Researcher: The target is GhoS, the type V toxin-antitoxin system endoribonuclease antitoxin from Salmonella enterica, and the binder is a 63-residue minibinder.
Target sequence: MVHKSIATYVVIFGYSRSLSEVLPMLKVVMSELNFSSVVADQYGIPRELNANTFAVTSTMAVNEIEDLIRIMCLDLPAFELELKIIPVDEYFYEVYR
Starting design: QRFFFPEDHDLRDYRILRKLLSALREAFSYRESSGDLSEEEKRRFEEQMRKLERMIEKYEEDQ

The predicted pose of the binder on its target:
């Protein structure tokens, strides 16, 4: 039996010319993966994320989350994903510093 | 009680991975039969299916 930690991560897609073209479909894809456009901050307050930013609570490692996203986006039109995945606490540390 | 914590998310993640693998296999088969895949696209599909299979195996091994 293996203990897996549950954690919440924030995924930030880099702005490129391709992103604006595929953003509506990206939102559908991310929703199908149970990613959310809203996440609780360190005070428990729900915060709406930017259009290029999503959150997920999962037991997967960061590299597995990245692989999953890239697999789901394989069929999106000529789209090179630029993304950053960080723990939710790190994301809000930058916001509140 | 450890039955109620990460295992619920493990099952949810496992179901998502299985659903995605099924959809990817179906998309690949359709495009291959339609002649709508270059050799480069075929290699990319195959690589991604293998990654997904490995991720799924991790969950099945943990059962």
């Amino acid at each position: 039996m293996v203990h897996k930690s549950i954690a919440t991560y924030v995924v930030i897609f880099g702005y490129s010319r391709s992103l604006s073209e595929v953003l509506p479909m990206l939102k559908v894809v991310m929703s199908e993966l149970n990613f959310s456009s809203v996440v609780a901050d360190q005070y428990g307050i729900p915060r709406e994320l930017n259009a290029n930013t999503f959150a997920v609570t999962s037991t997967m490692a960061v590299n597995e989350i990245e692989d999953l996203i890239r697999i789901m986006c394989l069929d999106l039109p000529a789209f090179e994903l630029e993304l950053k995945i960080i723990p939710v606490d790190e994301y809000f540390y930058e916001v509140y510093r | 009680q450890r039955f109620f914590f990460p295992e619920d998310h493990d099952l949810r993640d496992y179901r998502i991975l299985r659903k995605l693998l099924s959809a990817l296999r179906e998309a690949f088969s359709y495009r291959e039969s339609s002649g709508d895949l270059s050799e480069e696209e075929k290699r990319r599909f195959e690589e991604q299916m293998r990654k997904l299979e490995r991720m799924i195996e991790k969950y099945e091994e943990d059962q």
Every structure and every binding effect we discuss is a computed prediction, plausible perhaps, but not a measurement. So if I introduce K to Y at position 51 and Y to L at position 59, both on helix 2, does binding go down?

Modeller: Yes, predicted binding drops, so the starting design remains the current lead. Neither the old nor the new binder is placed reliably on the target, so there are no contacts to explain the loss. The design removes a positive charge at 51 and an aromatic ring at 59, and nothing here separates the two.

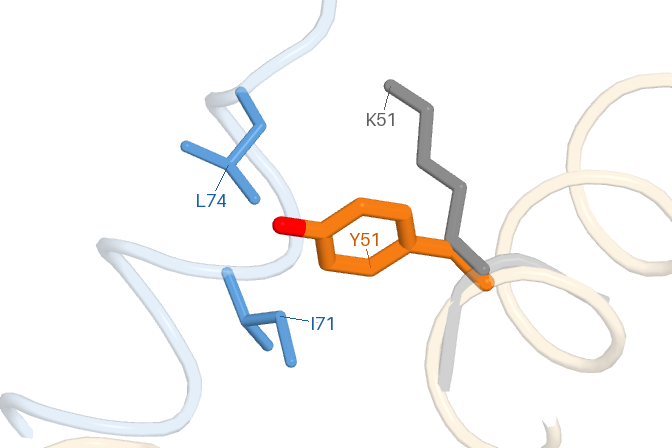
K to Y at position 51, old side chain gray and new one orange, with the old binder laid onto the new pose and target residues I71 and L74 in blue. Here and below, any dashes link polar atoms that lie close in one sampled model; only those that persist from model to model count as bonds in the text.

Researcher: How would D to I at position 10, on helix 1, change the binder's engagement with the target?

Modeller: It strengthens predicted engagement, and I10 is carried forward in the new current lead. The starting design has no dependable pose, so what D10 does there is unknown. In the new model, I10 only grazes the target's T59. That light touch doesn't account for the gain; the contacts leave it unexplained.

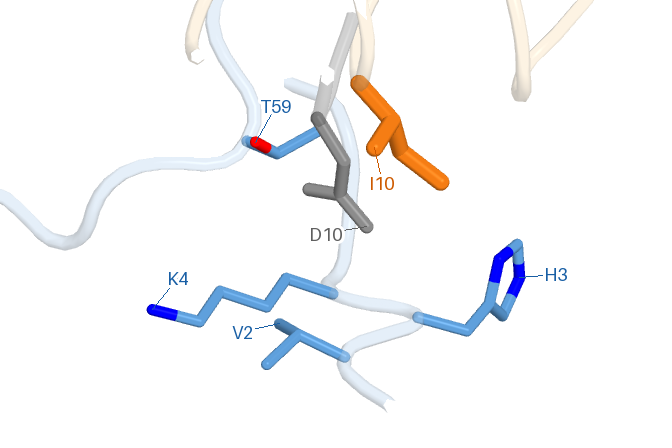
D to I at position 10, with target residues V2, H3, K4 and T59.

Researcher: How does the Y to W variant at position 59, on helix 2, stack up against the current lead on binding?

Modeller: Behind it, by prediction, so Y59 stays. In the current lead, binder Y59 rests against the target's M1 and hydrogen-bonds to the target's T59. With W59 the model no longer places the binder reliably, so no replacement contacts can be read. W is also aromatic but larger, and the extra bulk may not be accommodated here.

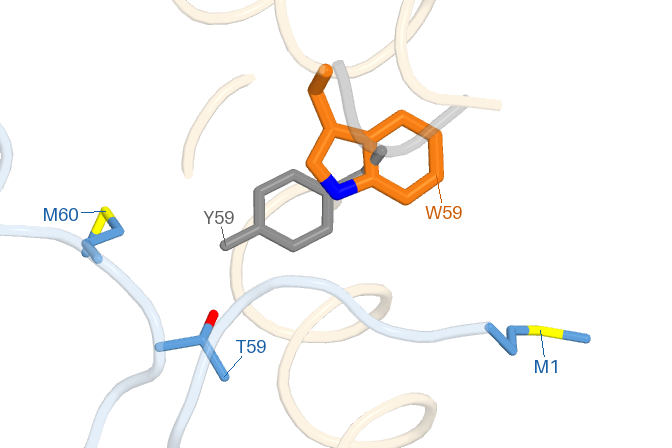
Y to W at position 59, with target residues M1, T59 and M60.

Researcher: Relative to the current lead, is the I to Q variant at position 16, on helix 1, a tighter or a looser binder of the target?

Modeller: Looser, and by a large margin in the predictions; I16 is kept. I16 sits against the target's L33 and L68, two nonpolar side chains. Once Q is there, the binder has no trustworthy position on the target. A likely reason is that a long, polar side chain is a poor partner for that nonpolar pair.

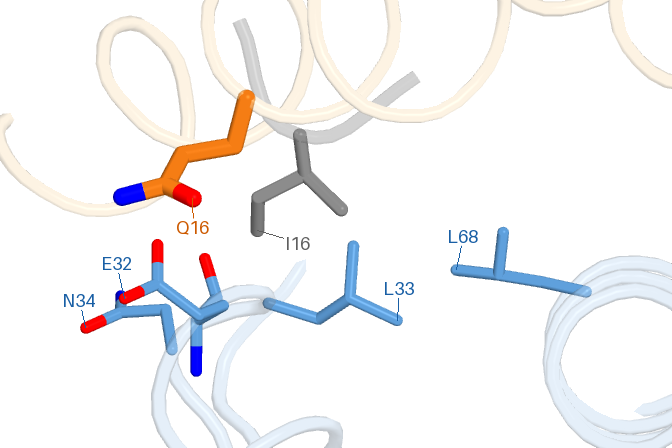
I to Q at position 16, with target residues E32, L33, N34 and L68.

Researcher: True or false: L to F at position 17, the next residue along helix 1, would cost the binder some of its binding to the target.

Modeller: True; much of the predicted binding is lost, and L17 stays. L17 makes only light contact with the target's M60 and L68, yet with F17 the reliable pose disappears. F is nonpolar too, so greasiness isn't the issue. Its larger ring may simply be too big for this spot.

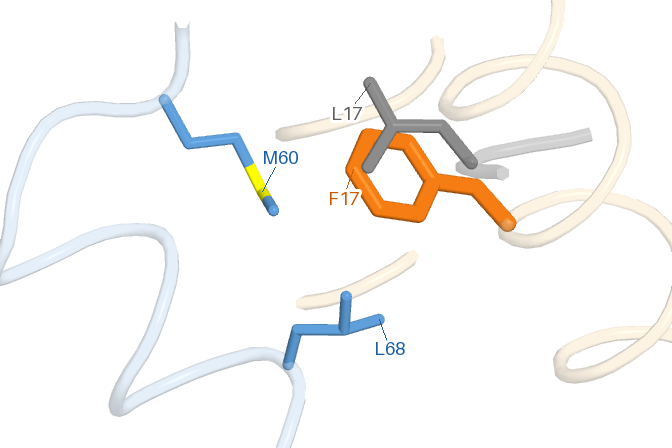
L to F at position 17, with target residues M60 and L68.

Researcher: So if I introduce H to Y at position 9, on helix 1, and F to Y at position 45, on helix 2, does binding go down?

Modeller: No, it goes up in the predictions, and both substitutions join the current lead. Y9 keeps the contacts H9 has, with the target's I6 and T57. Y45 still lies against the target's L74, as F45 does, and adds a hydrogen bond to D75. That added bond may help, but the two substitutions arrive together, so neither can claim the gain.

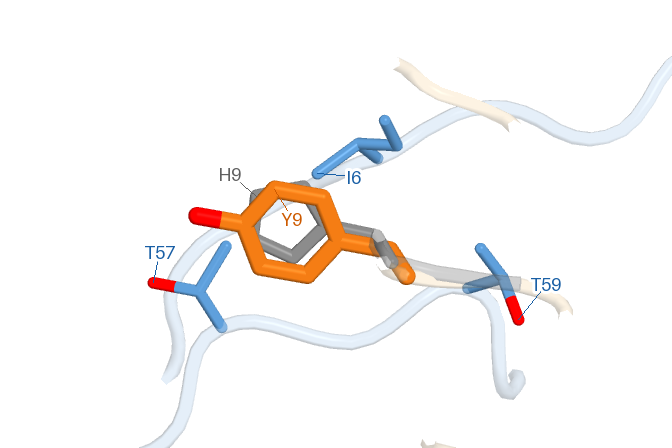
H to Y at position 9, with target residues I6, T57 and T59.

Researcher: How would Y to I at position 9 together with Y to D at position 59 change the binder's engagement with the target?

Modeller: It weakens predicted engagement severely, so both tyrosines stay. I9 still meets the target's I6 but swaps T57 for S58. At 59, Y covers the target's K4 and hydrogen-bonds to T59, while D offers only a salt bridge with K4. Binder residues D13 and I16 also lose their contacts with S58 and N34. Losing two aromatic rings at once probably costs more than one new charge pair returns, though the share of each is unknown.

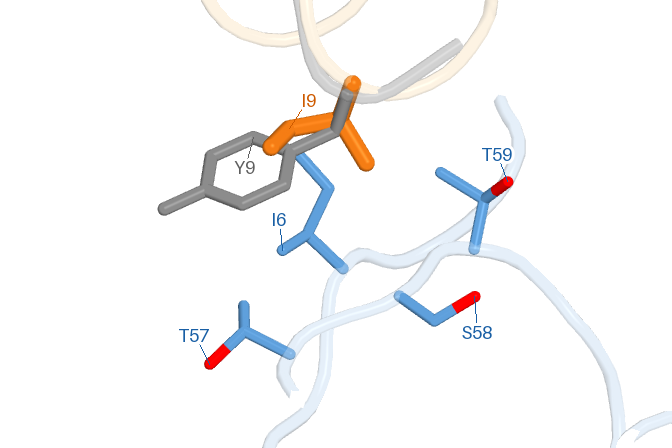
Y to I at position 9, with target residues I6, T57, S58 and T59.

Researcher: How does the variant with I to M at position 16, Y to H at position 45 and D to F at position 62 stack up against the current lead on binding?

Modeller: Roughly level, by prediction, so the lead is unchanged. M16 keeps the target's L68 and gains M60, but gives up L33 and N34. H45 has no lasting contact, where Y45 has L74 and D75. Near the end of helix 2, D62 brushes M1, whereas F62 rests on V2. Elsewhere, L17 and M55 gain L68, while L20 loses L68 and I71 and D13 loses S58. Gains and losses may offset one another.

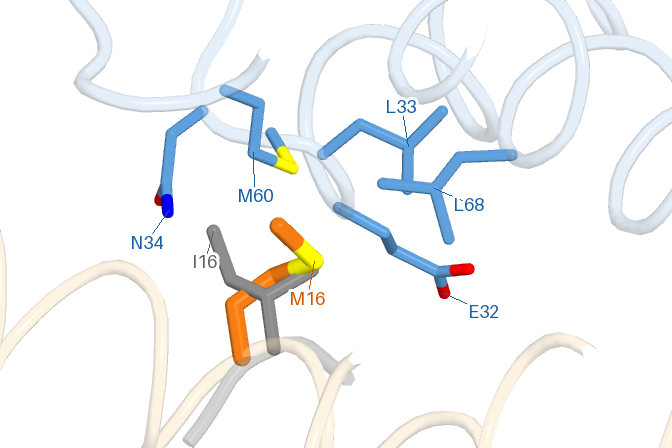
I to M at position 16, with target residues E32, L33, N34, M60 and L68.

Researcher: Relative to the current lead, is the variant with R to H at position 31, R to V at position 44 and L to E at position 52 a tighter or a looser binder of the target?

Modeller: Looser, and far so in the predictions; none of the three is kept. In the current lead, R31 on helix 1 forms a salt bridge with the target's D75. On helix 2, R44 lies along L74 and L52 sits against I71. The new model has no dependable pose. Setting a charged E opposite nonpolar I71 is a plausible problem, but three contacts change together and the blame can't be divided.

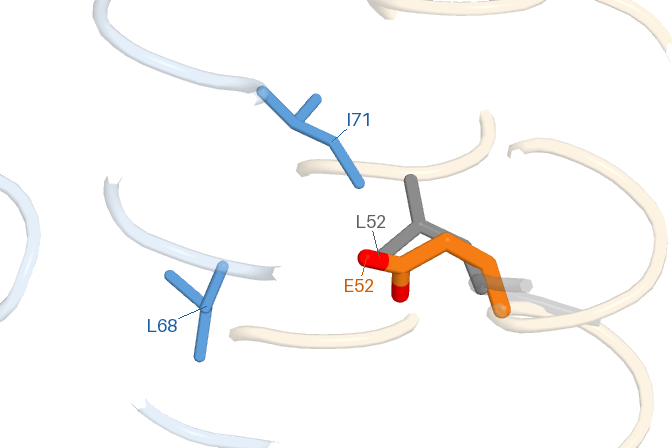
L to E at position 52, with target residues L68 and I71.

Researcher: True or false: K to I at position 51, M to L at position 55 and Q to P at position 63 would cost the binder some of its binding to the target.

Modeller: True, binding is predicted to be lost, and the current lead stands. K51 on helix 2 forms a salt bridge with the target's D67; I51 still touches D67 but can't pair with its charge. M55 reaches both E64 and D67, L55 only E64. P63, in the loop at the chain's end, grazes M1, where Q63 has no lasting contact. The missing charge pair may contribute, but the design doesn't isolate it.

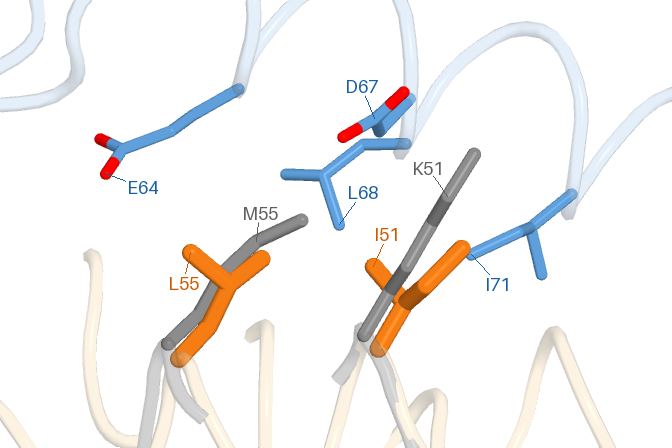
K to I at position 51 and M to L at position 55, with target residues E64, D67, L68 and I71.

Researcher: So if I introduce S to T at position 38, in the loop between the helices, does binding go down?

Modeller: No, it holds about steady in the predictions, and S38 remains. Neither S38 nor T38 has a lasting contact with the target, which fits the small effect. The model does lose L24's contact with the target's I71 and Y45's hydrogen bond to D75, without a clear change in predicted binding.

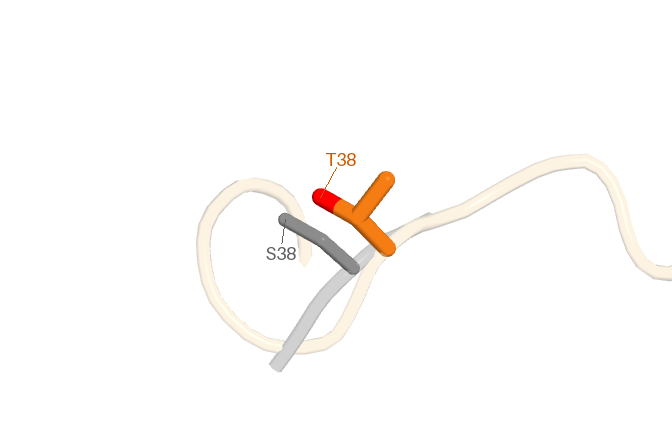
S to T at position 38, with no target residue close enough to be drawn.

Researcher: How would L to H at position 17 and L to P at position 20, both on helix 1, change the binder's engagement with the target?

Modeller: It weakens predicted engagement drastically, so both leucines stay. L17 touches the target's M60, and L20 covers L68, I71 and M72. After the change, no reliable pose remains. P tends to disrupt a helix, which is a likely contributor, but H17 comes with it and the two effects can't be separated.

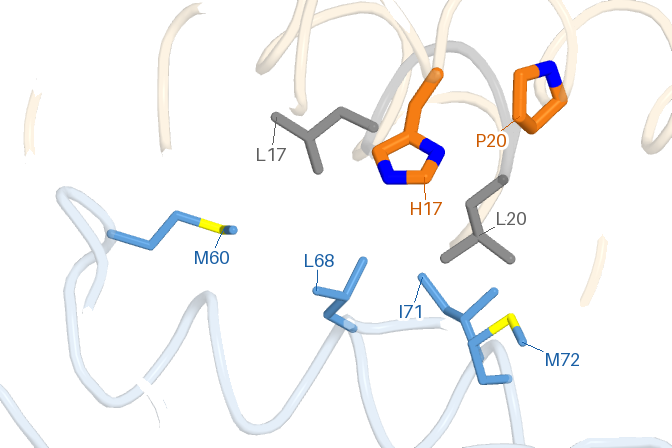
L to P at position 20 and L to H at position 17, the variant laid onto the earlier design's pose, with target residues M60, L68, I71 and M72.

Researcher: How does the variant with L to Y at position 24, Y to V at position 45 and Q to D at position 48 stack up against the current lead on binding?

Modeller: Roughly level, by prediction, and nothing is carried forward. Y24 on helix 1 and D48 on helix 2 both keep their predecessors' contact with the target's I71. V45 loses Y45's contact with L74 and its hydrogen bond to D75. Holding on to I71 may be what keeps the design level, though effects could also be cancelling.

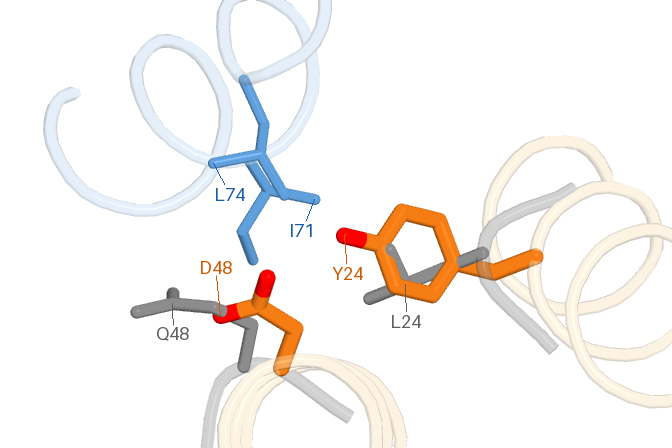
L to Y at position 24 and Q to D at position 48, with target residues I71 and L74.

Researcher: Relative to the current lead, is the Q to A variant at position 48 a tighter or a looser binder of the target?

Modeller: Tighter, according to the predictions, and A48 enters the new current lead. Both Q48 and A48 touch the target's I71. A small, nonpolar side chain probably suits that nonpolar neighbor better than a longer polar one. The contact list itself doesn't show a gain: I16 drops N34 and L24 drops I71.

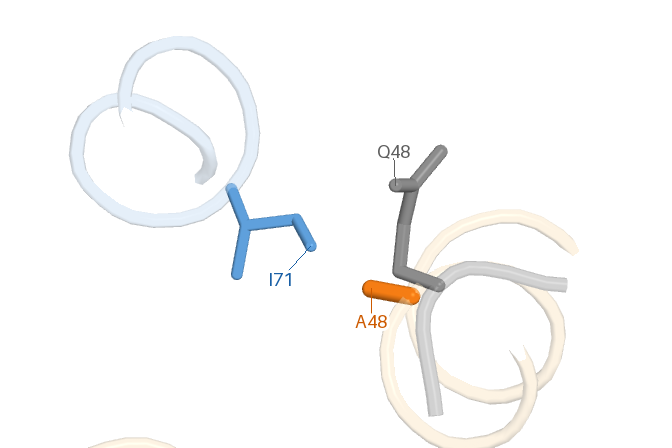
Q to A at position 48, with target residue I71.

Researcher: True or false: Y to F at position 9 would cost the binder some of its binding to the target.

Modeller: False; predicted binding is retained at about the same level, and Y9 stays in the lead. F9 meets the target's I6 and T57 just as Y9 does, and I16 regains N34. The two side chains differ only by a hydroxyl, so the aromatic ring appears to be the part that matters in this comparison.

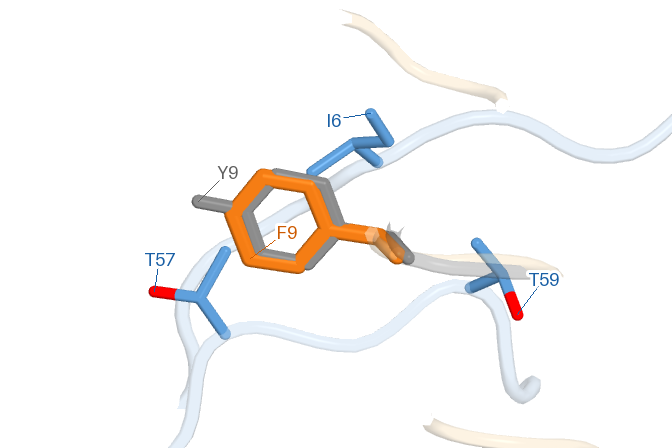
Y to F at position 9, with target residues I6, T57 and T59.

Researcher: So if I introduce M to I at position 55, on helix 2, does binding go down?

Modeller: No, it holds about steady by prediction, and M55 is kept. M55 touches the target's E64 and D67; the shorter-reaching I55 keeps only E64. Around it, K51 loses its packing against D67, and I16 trades L33 for N34. The predictions seem to tolerate these small shifts.

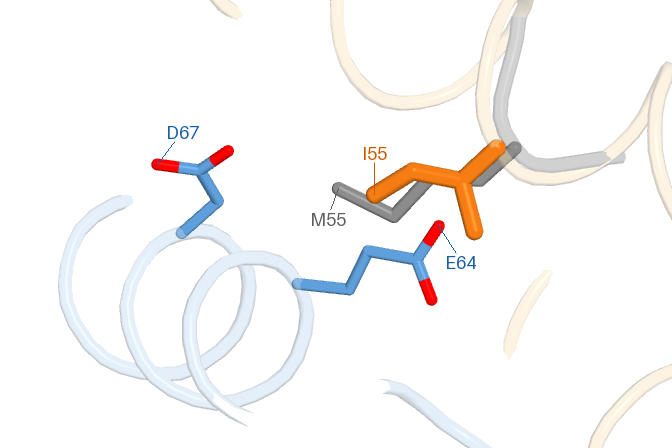
M to I at position 55, with target residues E64 and D67.

Researcher: How would I to T at position 16, L to S at position 20 and K to I at position 51 change the binder's engagement with the target?

Modeller: It strengthens predicted engagement by a large margin, and all three become part of the new current lead. T16 keeps the target's L33 and adds a hydrogen bond to N34. S20 retains M72 but gives up L68 and I71. I51 exchanges K51's salt bridge with D67 for contact with I71. Meanwhile L17 gains L68 and L24 regains I71. I51 pairs nonpolar with nonpolar, which may help, but credit belongs to the trio. The same I51 is in a weaker design alongside L55 and P63, so its value may depend on its surroundings.

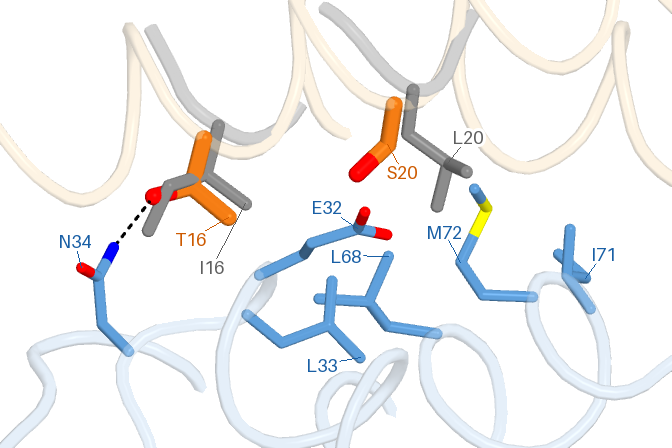
L to S at position 20 and I to T at position 16, with target residues E32, L33, N34, L68, I71 and M72.

Researcher: How does the K to Q variant at position 58, on helix 2, stack up against the current lead on binding?

Modeller: Roughly level, by prediction, so K58 stays. K58 forms a salt bridge with the target's E64. Q58 has no charge to pair and only skims K4 and E64. This salt bridge therefore seems to add little to the prediction.

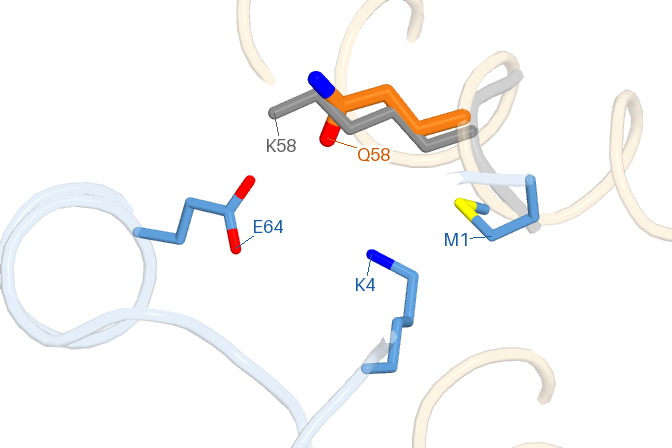
K to Q at position 58, with target residues M1, K4 and E64.

Researcher: Relative to the current lead, is the variant with Y to H at position 9 and I to F at position 10 a tighter or a looser binder of the target?

Modeller: Neither; predicted affinity about matches the current lead, which stays as it is. H9 keeps the contacts with the target's I6 and T57, and F10 skims T59 just as I10 does. Unchanged contacts fit an unchanged prediction.

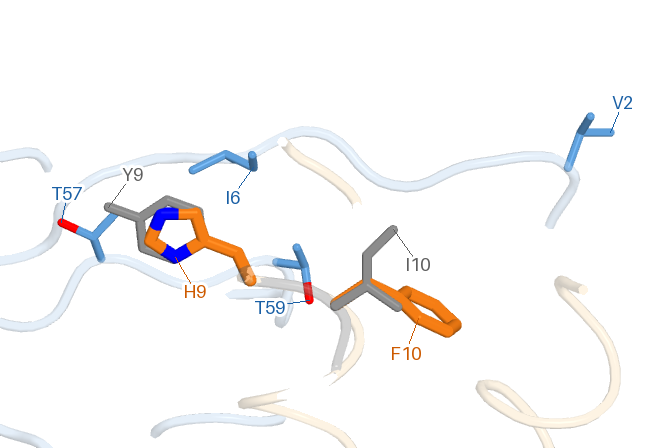
Y to H at position 9 and I to F at position 10, with target residues V2, I6, T57 and T59.

Researcher: Which design is the overall best, then?

Modeller: The one with T16, S20 and I51, which also carries Y9, I10, Y45 and A48. It is predicted to bind far better than the starting design, and its modelled interface is confident.
Final design: QRFFFPEDYILRDYRTLRKSLSALREAFSYRESSGDLSEEEKRRYEEAMRILERMIEKYEEDQ

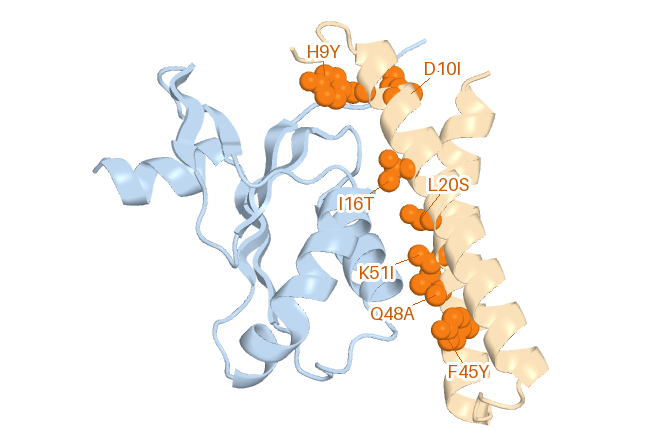
The whole final complex, target pale blue and binder pale orange, with the side chains that differ from the start as orange spheres.

Researcher: What does this target want from a binder?

Modeller: The predictions favor two helices meeting a largely nonpolar surface with polar contacts around it. On helix 1, position 9 suits an aromatic side chain against I6 and T57: Y, F and H all serve, while I appears only in a much weaker double change. Position 10 favors a nonpolar residue over D. Position 17 wants L, since F alone is costly. Position 16 accepts I or M, and T within the best trio, but not Q. Position 20 works as L or, in that trio, S; P there is a risk.

On helix 2, the target's I71 favors small or nonpolar neighbors: A at 48, L at 52 and, in the final setting, I at 51. E at 52 is best avoided, though it is tested only in company. Position 59 favors Y, which reaches K4 and T59; W alone weakens the prediction, and L and D appear only in weaker combinations. Positions 45, 55 and 58 look more forgiving.

At the edges, R31 pairs with D75, R12 hydrogen-bonds to the backbone of T57, and D13 hydrogen-bonds to S58 and T59. R12 and D13 are never varied, and R31 only alongside other changes, so keeping them is the cautious choice rather than a demonstrated need.